# Designing a minibinder for phosphoglycolate phosphatase

The target is phosphoglycolate phosphatase from *Nocardioides*.

Target sequence: MTTAAKLLADAEALLLDFDGPLARLMPTPVNARAADAAREVIGQLDLPPAIATTTDHLAVLRHVLEHHPEQVAEVEEACTRAEVAAARTCAPSVHATNLFELISRRRMPAAVVSNNSDQAVIAFLERHGWTRHVAVLSCRRPDDVGRLKPDPFLVQQALRSLRVDPGEALFLGDTTSDVRAGAAAGVGVLAFAKDEHLRSELTRAGAAAVTSLGDPRGLEA

Starting binder: ERIIYLELDDDDRIVEVIIKDDHVVARYRSPDGSPITFFLYDVDPDDEDEIERAVRRRVRRMRRR

Here is the predicted structure of the unmutated complex.
């Protein structure tokens, strides 16, 4: 039995990141278009090169919170619109069906924990008929931009809402932000890596296990 | 579909309740500021009193320590 399979077998509750474990939300060039939409709101003023060129709309949003807080609401709304649009058409992860079958079979409490808008997650889950499997969403609202992962806040509130201890839950994610948020909340993280470079990064960040993103058998014993 | 806003008695919190054909989406912010969204099933979408009772019951359950 693999380490990933053992962690899943022992978990009493699941916390699920959205983009990666459940959805292929923003593949290239959708990610770049979302970042462009966020930048367009703040007007073409003197952005640092890293912000001017990123394909990560959340990096743009964080920059706005720090340096142009009066524009946060408008930029966050643009991010939400881009995320909802992506959620309505994106492909599900190859892992999603197996995860929801496991949740259903074991009657597991489950939450989605995401830096994306809850509206995008709602749209995605509704499109696939998966809302019944998720007890709560712990996701971004406009006032939460300062508390996104790697901050443990969203993980901690999911645990409170599910009424489970950190040691009883397993957090499924695919970024170092997920691993760090889980660690700060005392939750073990099973991470999905798309390549060997990311596998190494996730391991160094302290993931309890790393499995392959996109291999549907990556969670099998 | 149809949106109603439910005021909670004890802390002036508003639940945004979105009534769909076969389920309800409730968007709630708990007293500690946590953004929580949850789903309800098996309620009559035309019976707003039933929906309000179900939402209040679920919020009360989540807030218990």
């Amino acid at each position: 039995m693999t380490t990933a399979a053992k962690l899943l077998a022992d978990a009493e509750a699941l916390l699920l990141d959205f983009d990666g474990p459940l959805a292929r939300l923003m593949p290239t060039p959708v990610n770049a278009r979302a970042a462009d939409a966020a930048r367009e709101v703040i007007g073409q003023l003197d952005l640092p090169p890293a912000i001017a060129t990123t394909t990560d709309h959340l990096a743009v949003l964080r920059h706005v919170l720090e340096h142009h807080p009066e524009q946060v609401a408008e930029v966050e709304e643009a991010c939400t619109r881009a995320e909802v649009a992506a959620a309505r058409t994106c492909a599900p992860s190859v892992h999603a069906t197996n995860l929801f079958e496991l949740i259903s079979r074991r009657r597991m409490p489950a939450a989605v924990v995401s830096n994306n808008s809850d509206q995008a997650v709602i749209a995605f889950l509704e499109r696939h008929g998966w809302t019944r499997h998720v007890a709560v969403l712990s996701c971004r609202r406009p006032d939460d931009v300062g508390r996104l992962k790697p901050d443990p806040f969203l993980v901690q509130q999911a645990l409170r809402s599910l009424r489970v201890d950190p040691g009883e839950a397993l957090f499924l994610g695919d970024t170092t932000s997920d691993v760090r948020a889980g660690a700060a909340a005392g939750v073990g993280v099973l991470a999905f890596a798309k390549d060997e470079h990311l596998r190494s990064e996730l391991t160094r960040a302290g993931a309890a296990a790393v499995t392959s993103l996109g291999d549907p058998r990556g969670l099998e014993a | 579909e149809r949106i109603i806003y439910l005021e909670l008695d004890d802390d002036d919190r508003i639940v945004e309740v979105i009534i769909k054909d076969d389920h309800v989406v409730a968007r709630y912010r708990s007293p500690d500021g946590s953004p929580i969204t949850f789903f309800l099933y098996d309620v009559d979408p035309d019976d707003e009193d039933e929906i309000e009772r179900a939402v209040r019951r679920r919020v009360r359950r989540m807030r218990r320590r």

All structures and binding outcomes here are computed predictions, untested by experiment.

## The binder's fourth strand and its neighbours

What does Phe39→Tyr do to the starting binder? Phe39, on its fourth strand, rests against the target's Ile122, Leu125, Thr131 and Leu137 (all residues numbered above 65 are the target's). Predicted affinity falls sharply. Tyrosine keeps Thr131 and Leu137 but loses Ile122 and Leu125, suggesting that this largely nonpolar patch accommodates a hydroxyl poorly.

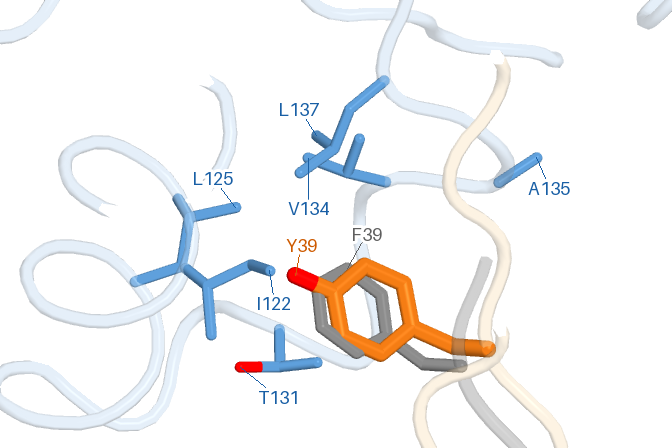
Phe39→Tyr, with the old side chain gray, the new one orange, and target residues including Ile122, Leu125 and Leu137 blue. These views use one predicted model apiece and draw its polar contacts as dashes; the text follows the consensus of the predictions, so the two can differ.

How do Val25→Ile, Thr37→Glu and Phe39→Asn fare together? All three original residues touch Ile122, and Thr37 also hydrogen-bonds to Asp118 and pairs backbones with Leu137. The variant is predicted to bind far worse. It has no reliable placement; lost nonpolar surface and an acid near Asp118 are both plausible causes.

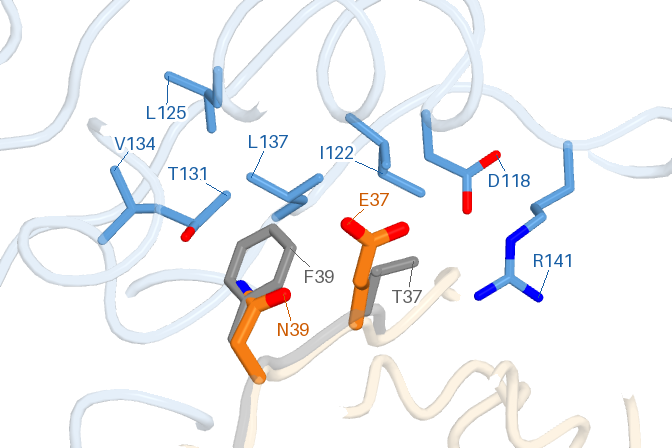
Thr37→Glu and Phe39→Asn, laid onto the earlier design's pose, near target Asp118, Ile122 and Leu137.

What about Ser34→Lys? The serine lies against Gln157 and hydrogen-bonds to Arg160. This substitution is predicted to be very harmful. Lysine touches Phe153 and Gln157, but trades the hydrogen bond for a positive charge beside Arg160, which probably repels it.

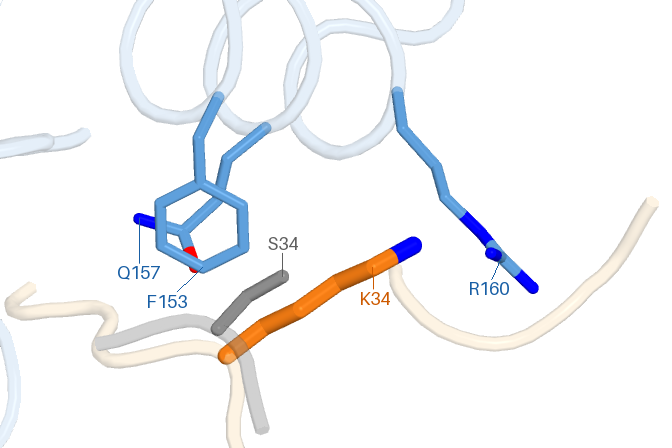
Ser34→Lys beside target Phe153, Gln157 and Arg160.

What follows from Ile36→Arg? The isoleucine only grazes Val136, Leu137, Arg141 and Ser161. Predicted affinity falls. Arginine packs more widely, bonds to the Cys139 backbone and forms a salt bridge with Asp144, but the binder's Arg29 loses its own bridge to Asp144, and Ser34 leaves Gln157. The new contacts may not repay those displaced.

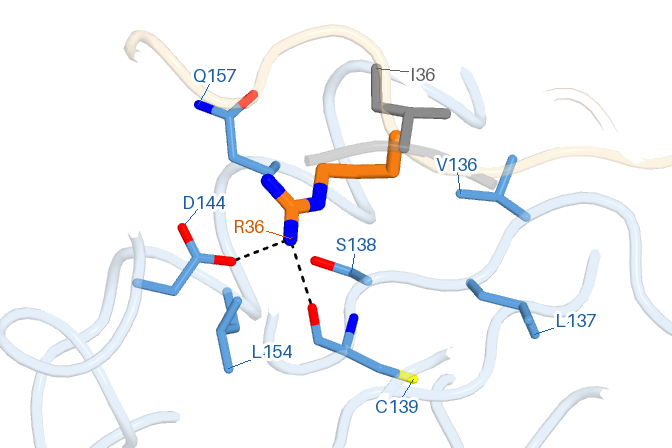
Ile36→Arg among target Val136, Cys139, Asp144 and Gln157.

How does the binder respond to Lys20→His, Pro35→Asp and Thr37→Pro? Lys20 pairs with Glu126, Pro35 nestles against Arg141, Asp144, Phe153 and Leu154, and Thr37 bonds to Asp118 and Leu137. The result is far inferior by the score, with no dependable complex. Proline lacks both threonine's hydroxyl and a backbone NH, so it may disrupt strand pairing, though its effect is not isolated.

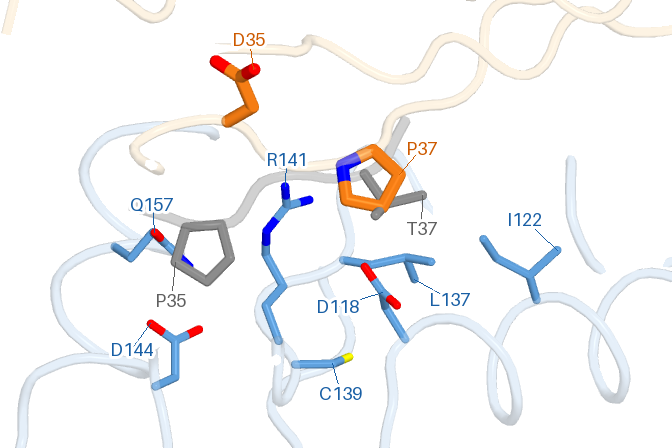
Thr37→Pro and Pro35→Asp near target Asp118, Leu137, Arg141 and Asp144.

## The loop facing the target's Glu126

What happens with Lys20→Arg? The lysine forms a salt bridge with Glu126. Predicted affinity rises, and this variant replaces the start as the best design so far. Arginine makes the same bridge, so the contacts do not explain the gain; its broader charged group may meet the carboxylate more easily.

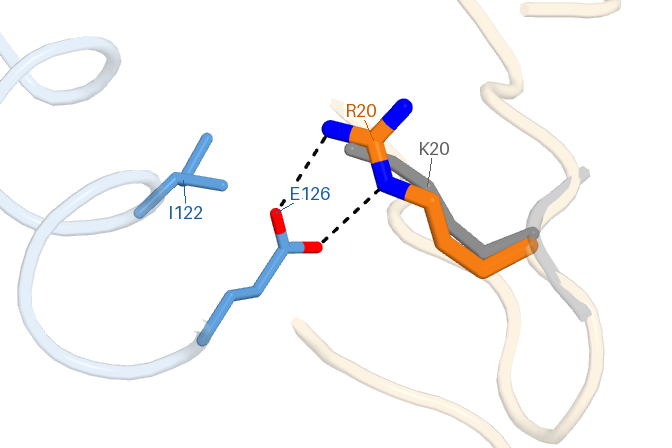
Lys20→Arg with target Ile122 and Glu126.

With Arg20 carried forward, what does His23→Phe do? The histidine touches Glu126 and hydrogen-bonds to it. The variant is predicted to bind worse. Phenylalanine lies against Glu126 and Thr131 but cannot make that bond, which seems to matter more than added packing.

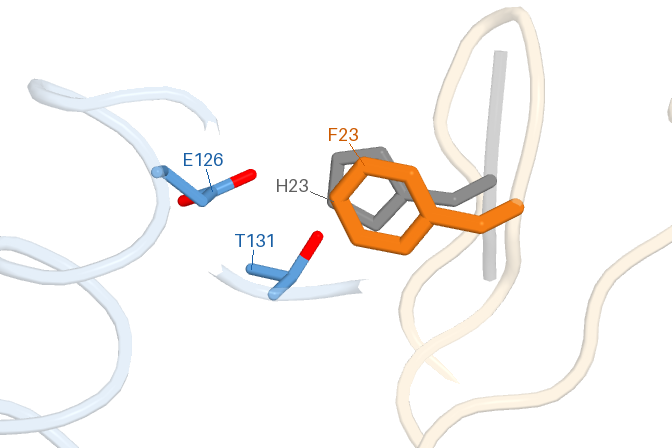
His23→Phe with target Glu126 and Thr131.

## The third and fourth strands and their flanking loops

Does Ile36→Val make a difference? In the best design so far, Ile36 leans on Val136 and Gln157. Predicted affinity is about unchanged, and isoleucine stays. Valine reaches the same partners, so the extra carbon appears dispensable.

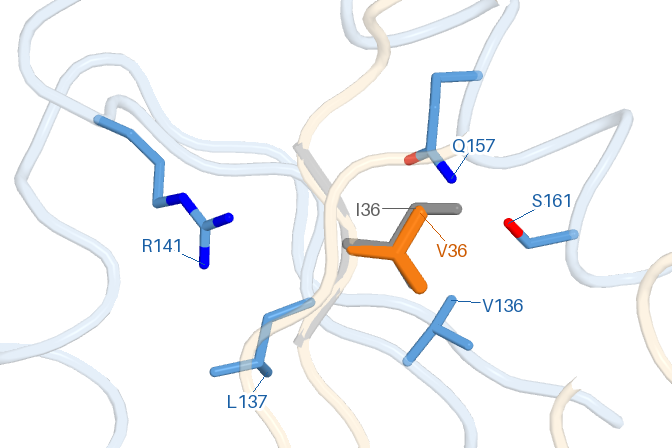
Ile36→Val near target Val136, Gln157 and Ser161.

And Tyr41→His? The tyrosine lies against Thr131 and Arg132, hydrogen-bonding to the former and to the latter's backbone. The substitution is predicted to be harmless, bringing no clear gain, and is not kept. Histidine loses only the backbone bond, perhaps offset by a new salt bridge from the binder's Asp42 to Arg132.

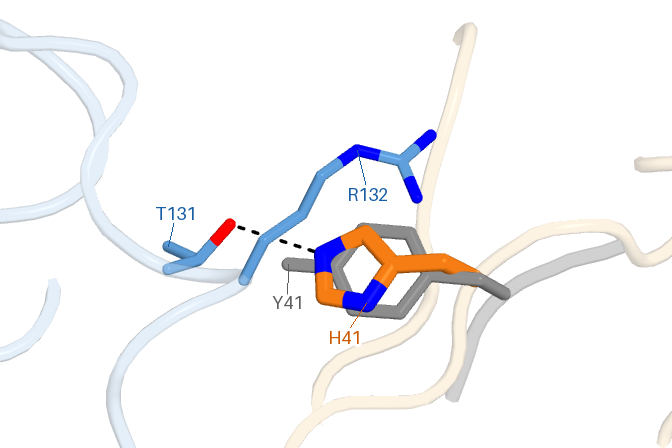
Tyr41→His beside target Thr131 and Arg132.

How does Phe39→Tyr behave now that Arg20 is present? Phe39 still meets Ile122, Leu125, Thr131 and Leu137. Again the variant is predicted to bind far worse. Tyrosine gives up Ile122 and Leu125, and the binder's His23 loses Glu126, hinting that the hydroxyl unsettles neighbouring contacts too.

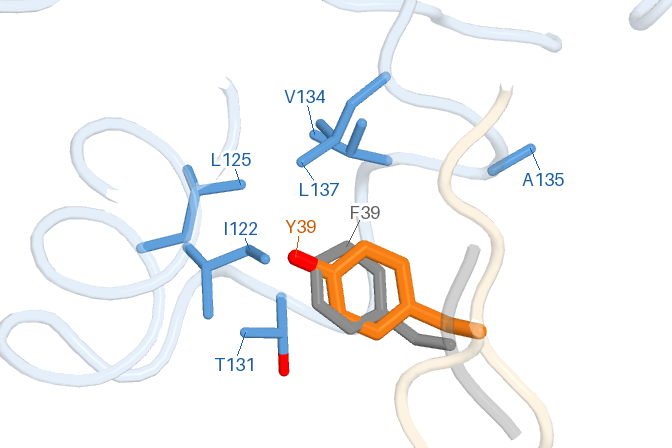
Phe39→Tyr among target Ile122, Leu125, Thr131 and Leu137.

What comes of Thr37→Phe alone? Threonine sits against Ile122 and Leu137, bonding to Asp118 and the Leu137 backbone. Predicted affinity drops steeply, and the binder's position becomes uncertain. The ring cannot replace the bond to Asp118 and is probably too bulky for this spot.

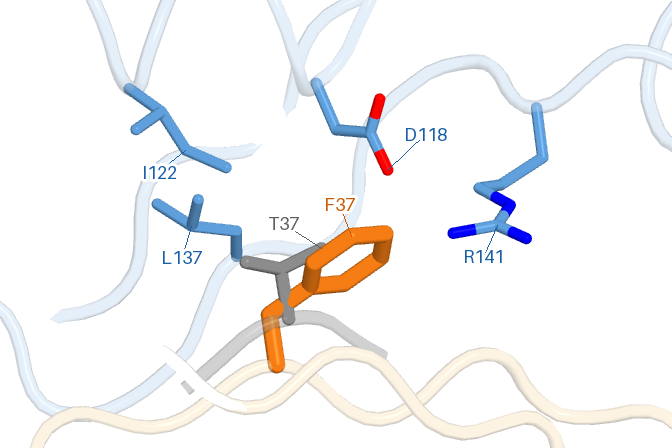
Thr37→Phe with target Asp118, Ile122, Leu137 and Arg141.

What do Val25→Leu, Arg27→Met and Tyr28→Gln do on the third strand? Val25 touches Ile122, Arg27 forms a salt bridge with Asp118, and the Tyr28 backbone bonds to Arg141. Together they are predicted to be very harmful. No trustworthy pose emerges; losing the charge that pairs with Asp118 is one possible cause.

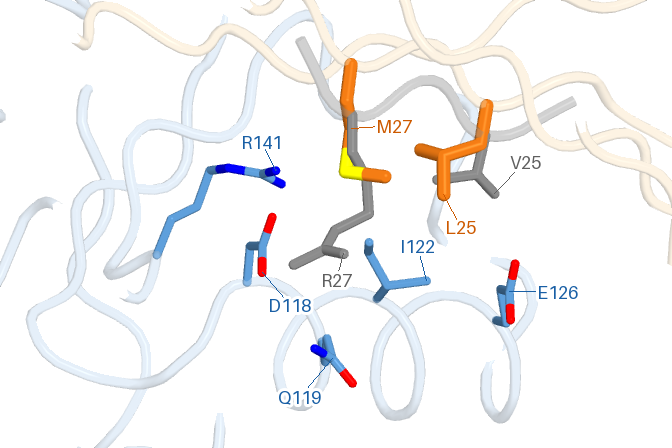
Arg27→Met and Val25→Leu near target Asp118, Gln119 and Ile122.

How about Arg27→His, Tyr41→Lys and Arg64→Lys? Arg27 pairs with Asp118, Tyr41 engages Thr131 and Arg132, and Arg64 merely brushes Arg163. By the score, this trial is far inferior. His27 bonds to Arg141, Lys41 retains Arg132 and the Lys64 backbone bonds to Arg163. These may not compensate for losing the Asp118 bridge, position 41's hold on Thr131 and Tyr28's bond to Arg141.

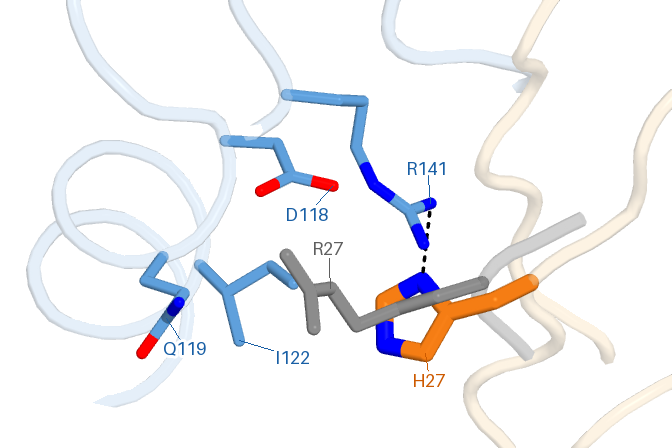
Arg27→His near target Asp118, Gln119 and Arg141.

Where do Arg20→Ala, Tyr28→Glu and Phe38→Leu lead? Arg20 pairs with Glu126, the Tyr28 backbone bonds to Arg141, and Phe38 skims Ala135 and Val136. Predicted affinity falls a long way, with no well-defined complex. Alanine cannot form the salt bridge, and removing two aromatic rings might also disturb the binder's fold.

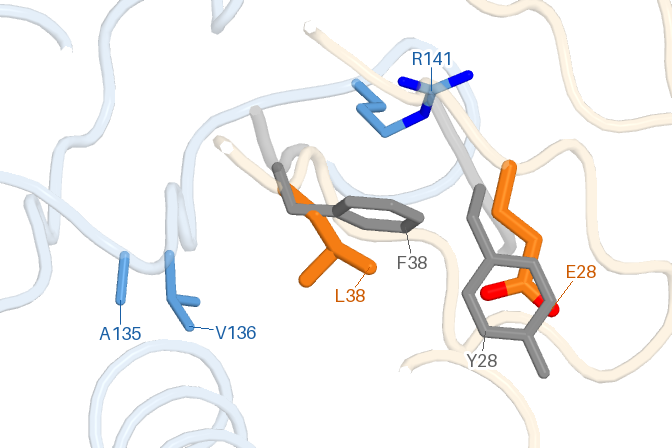
Phe38→Leu and Tyr28→Glu with target Ala135, Val136 and Arg141.

What results from Ser34→Thr, Pro35→Asn and Tyr41→His? Ser34 meets Gln157 and Arg160, Pro35 touches Arg141, Asp144, Phe153 and Leu154, and Tyr41 holds Thr131 and Arg132. The combination is predicted to bind better and becomes the best design so far. Asn35 hydrogen-bonds to Asp143, Asp144 and, through its backbone, Gln157. Thr34 stays on Gln157 and His41 on Thr131 and Arg132. The binder's Arg29 switches from Asp144 to Asp143, while positions 32 and 34 release Arg160. Since Tyr41→His alone is neutral, the new polar network is a plausible source of the gain, although no trial isolates it.

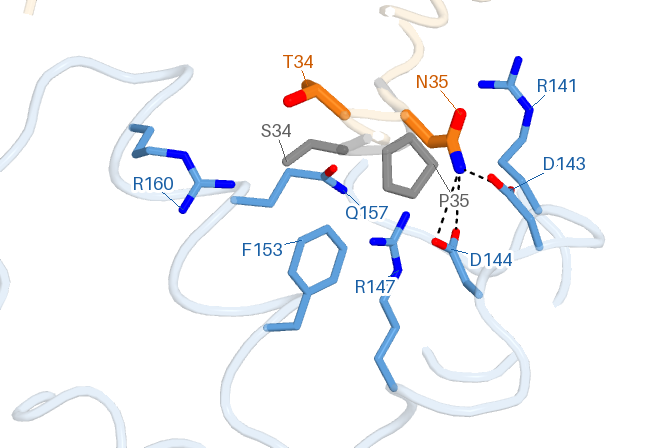
Pro35→Asn and Ser34→Thr near target Asp143, Asp144, Gln157 and Arg160.

On this new background, what do Thr37→Asn, Phe38→Lys and Arg65→His do? Thr37 bonds to Asp118 and Leu137, whereas Phe38 hardly reaches Ala135 and Arg65 hardly reaches Arg163. The set is predicted to be very harmful and leaves the binding arrangement unresolved. Losing threonine's fit would agree with earlier trials, but Lys38 or His65 could contribute.

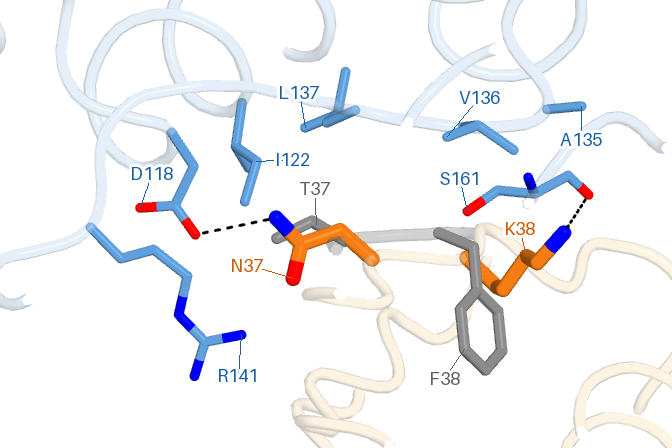
Thr37→Asn and Phe38→Lys near target Asp118, Ala135 and Leu137.

What is the effect of Arg27→Ile, Phe38→Leu and His41→Lys? Arg27 bridges to Asp118 and lies along Gln119, Ile122 and Arg141; Phe38 grazes Ala135; His41 holds Thr131 and Arg132. The variant is predicted to bind much worse. All three new side chains make only glancing contact, and Tyr28 loses its bond to Arg141. The missing polar contacts at 27 and 41 are likely contributors.

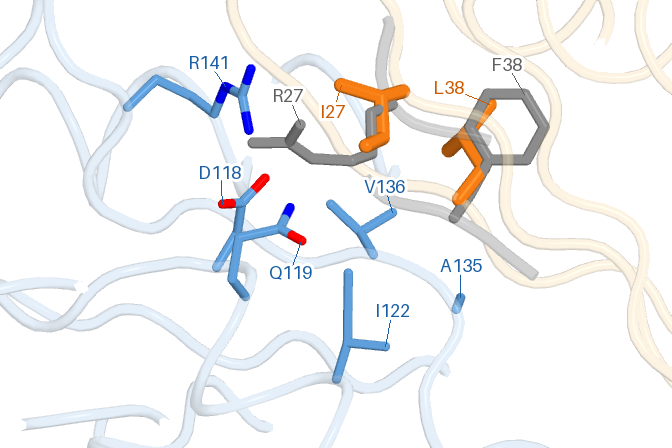
Arg27→Ile and Phe38→Leu near target Asp118, Gln119, Ala135 and Arg141.

## The whole interface

Which design comes out best? It carries Lys20→Arg, Ser34→Thr, Pro35→Asn and Tyr41→His, has a confidently modelled interface, and is predicted to bind better than the start.

Its sequence: ERIIYLELDDDDRIVEVIIRDDHVVARYRSPDGTNITFFLHDVDPDDEDEIERAVRRRVRRMRRR

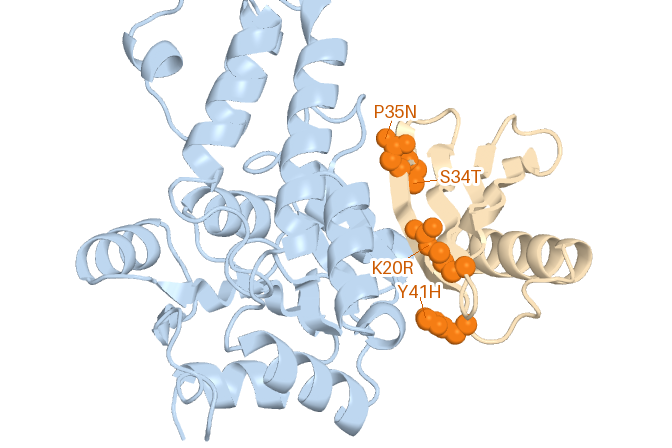
The final complex, with the target pale blue, the binder pale orange, and side chains that differ from the start as orange spheres.

What does this target want from a binder? The predictions favor a strand paired with the target's Leu137, carrying a small hydroxyl-bearing Thr37 for Asp118 and a nonpolar Phe39 for Ile122 and Leu125. Around this core they favor polar partners: Arg20 and a hydrogen-bonding His23 for Glu126, and histidine or tyrosine at 41 for Thr131 and Arg132. Isoleucine and valine both suit position 36. Combined substitutions point, less certainly, to Arg27 for Asp118, and to a small uncharged residue at 34 with Asn35 facing Asp143 and Asp144.

The predictions disfavor a hydroxyl on the ring at 39, a bulky ring at 37, a nonpolar ring at 23, lysine at 34 beside the target's Arg160, and arginine at 36, where new contacts come at the expense of existing ones.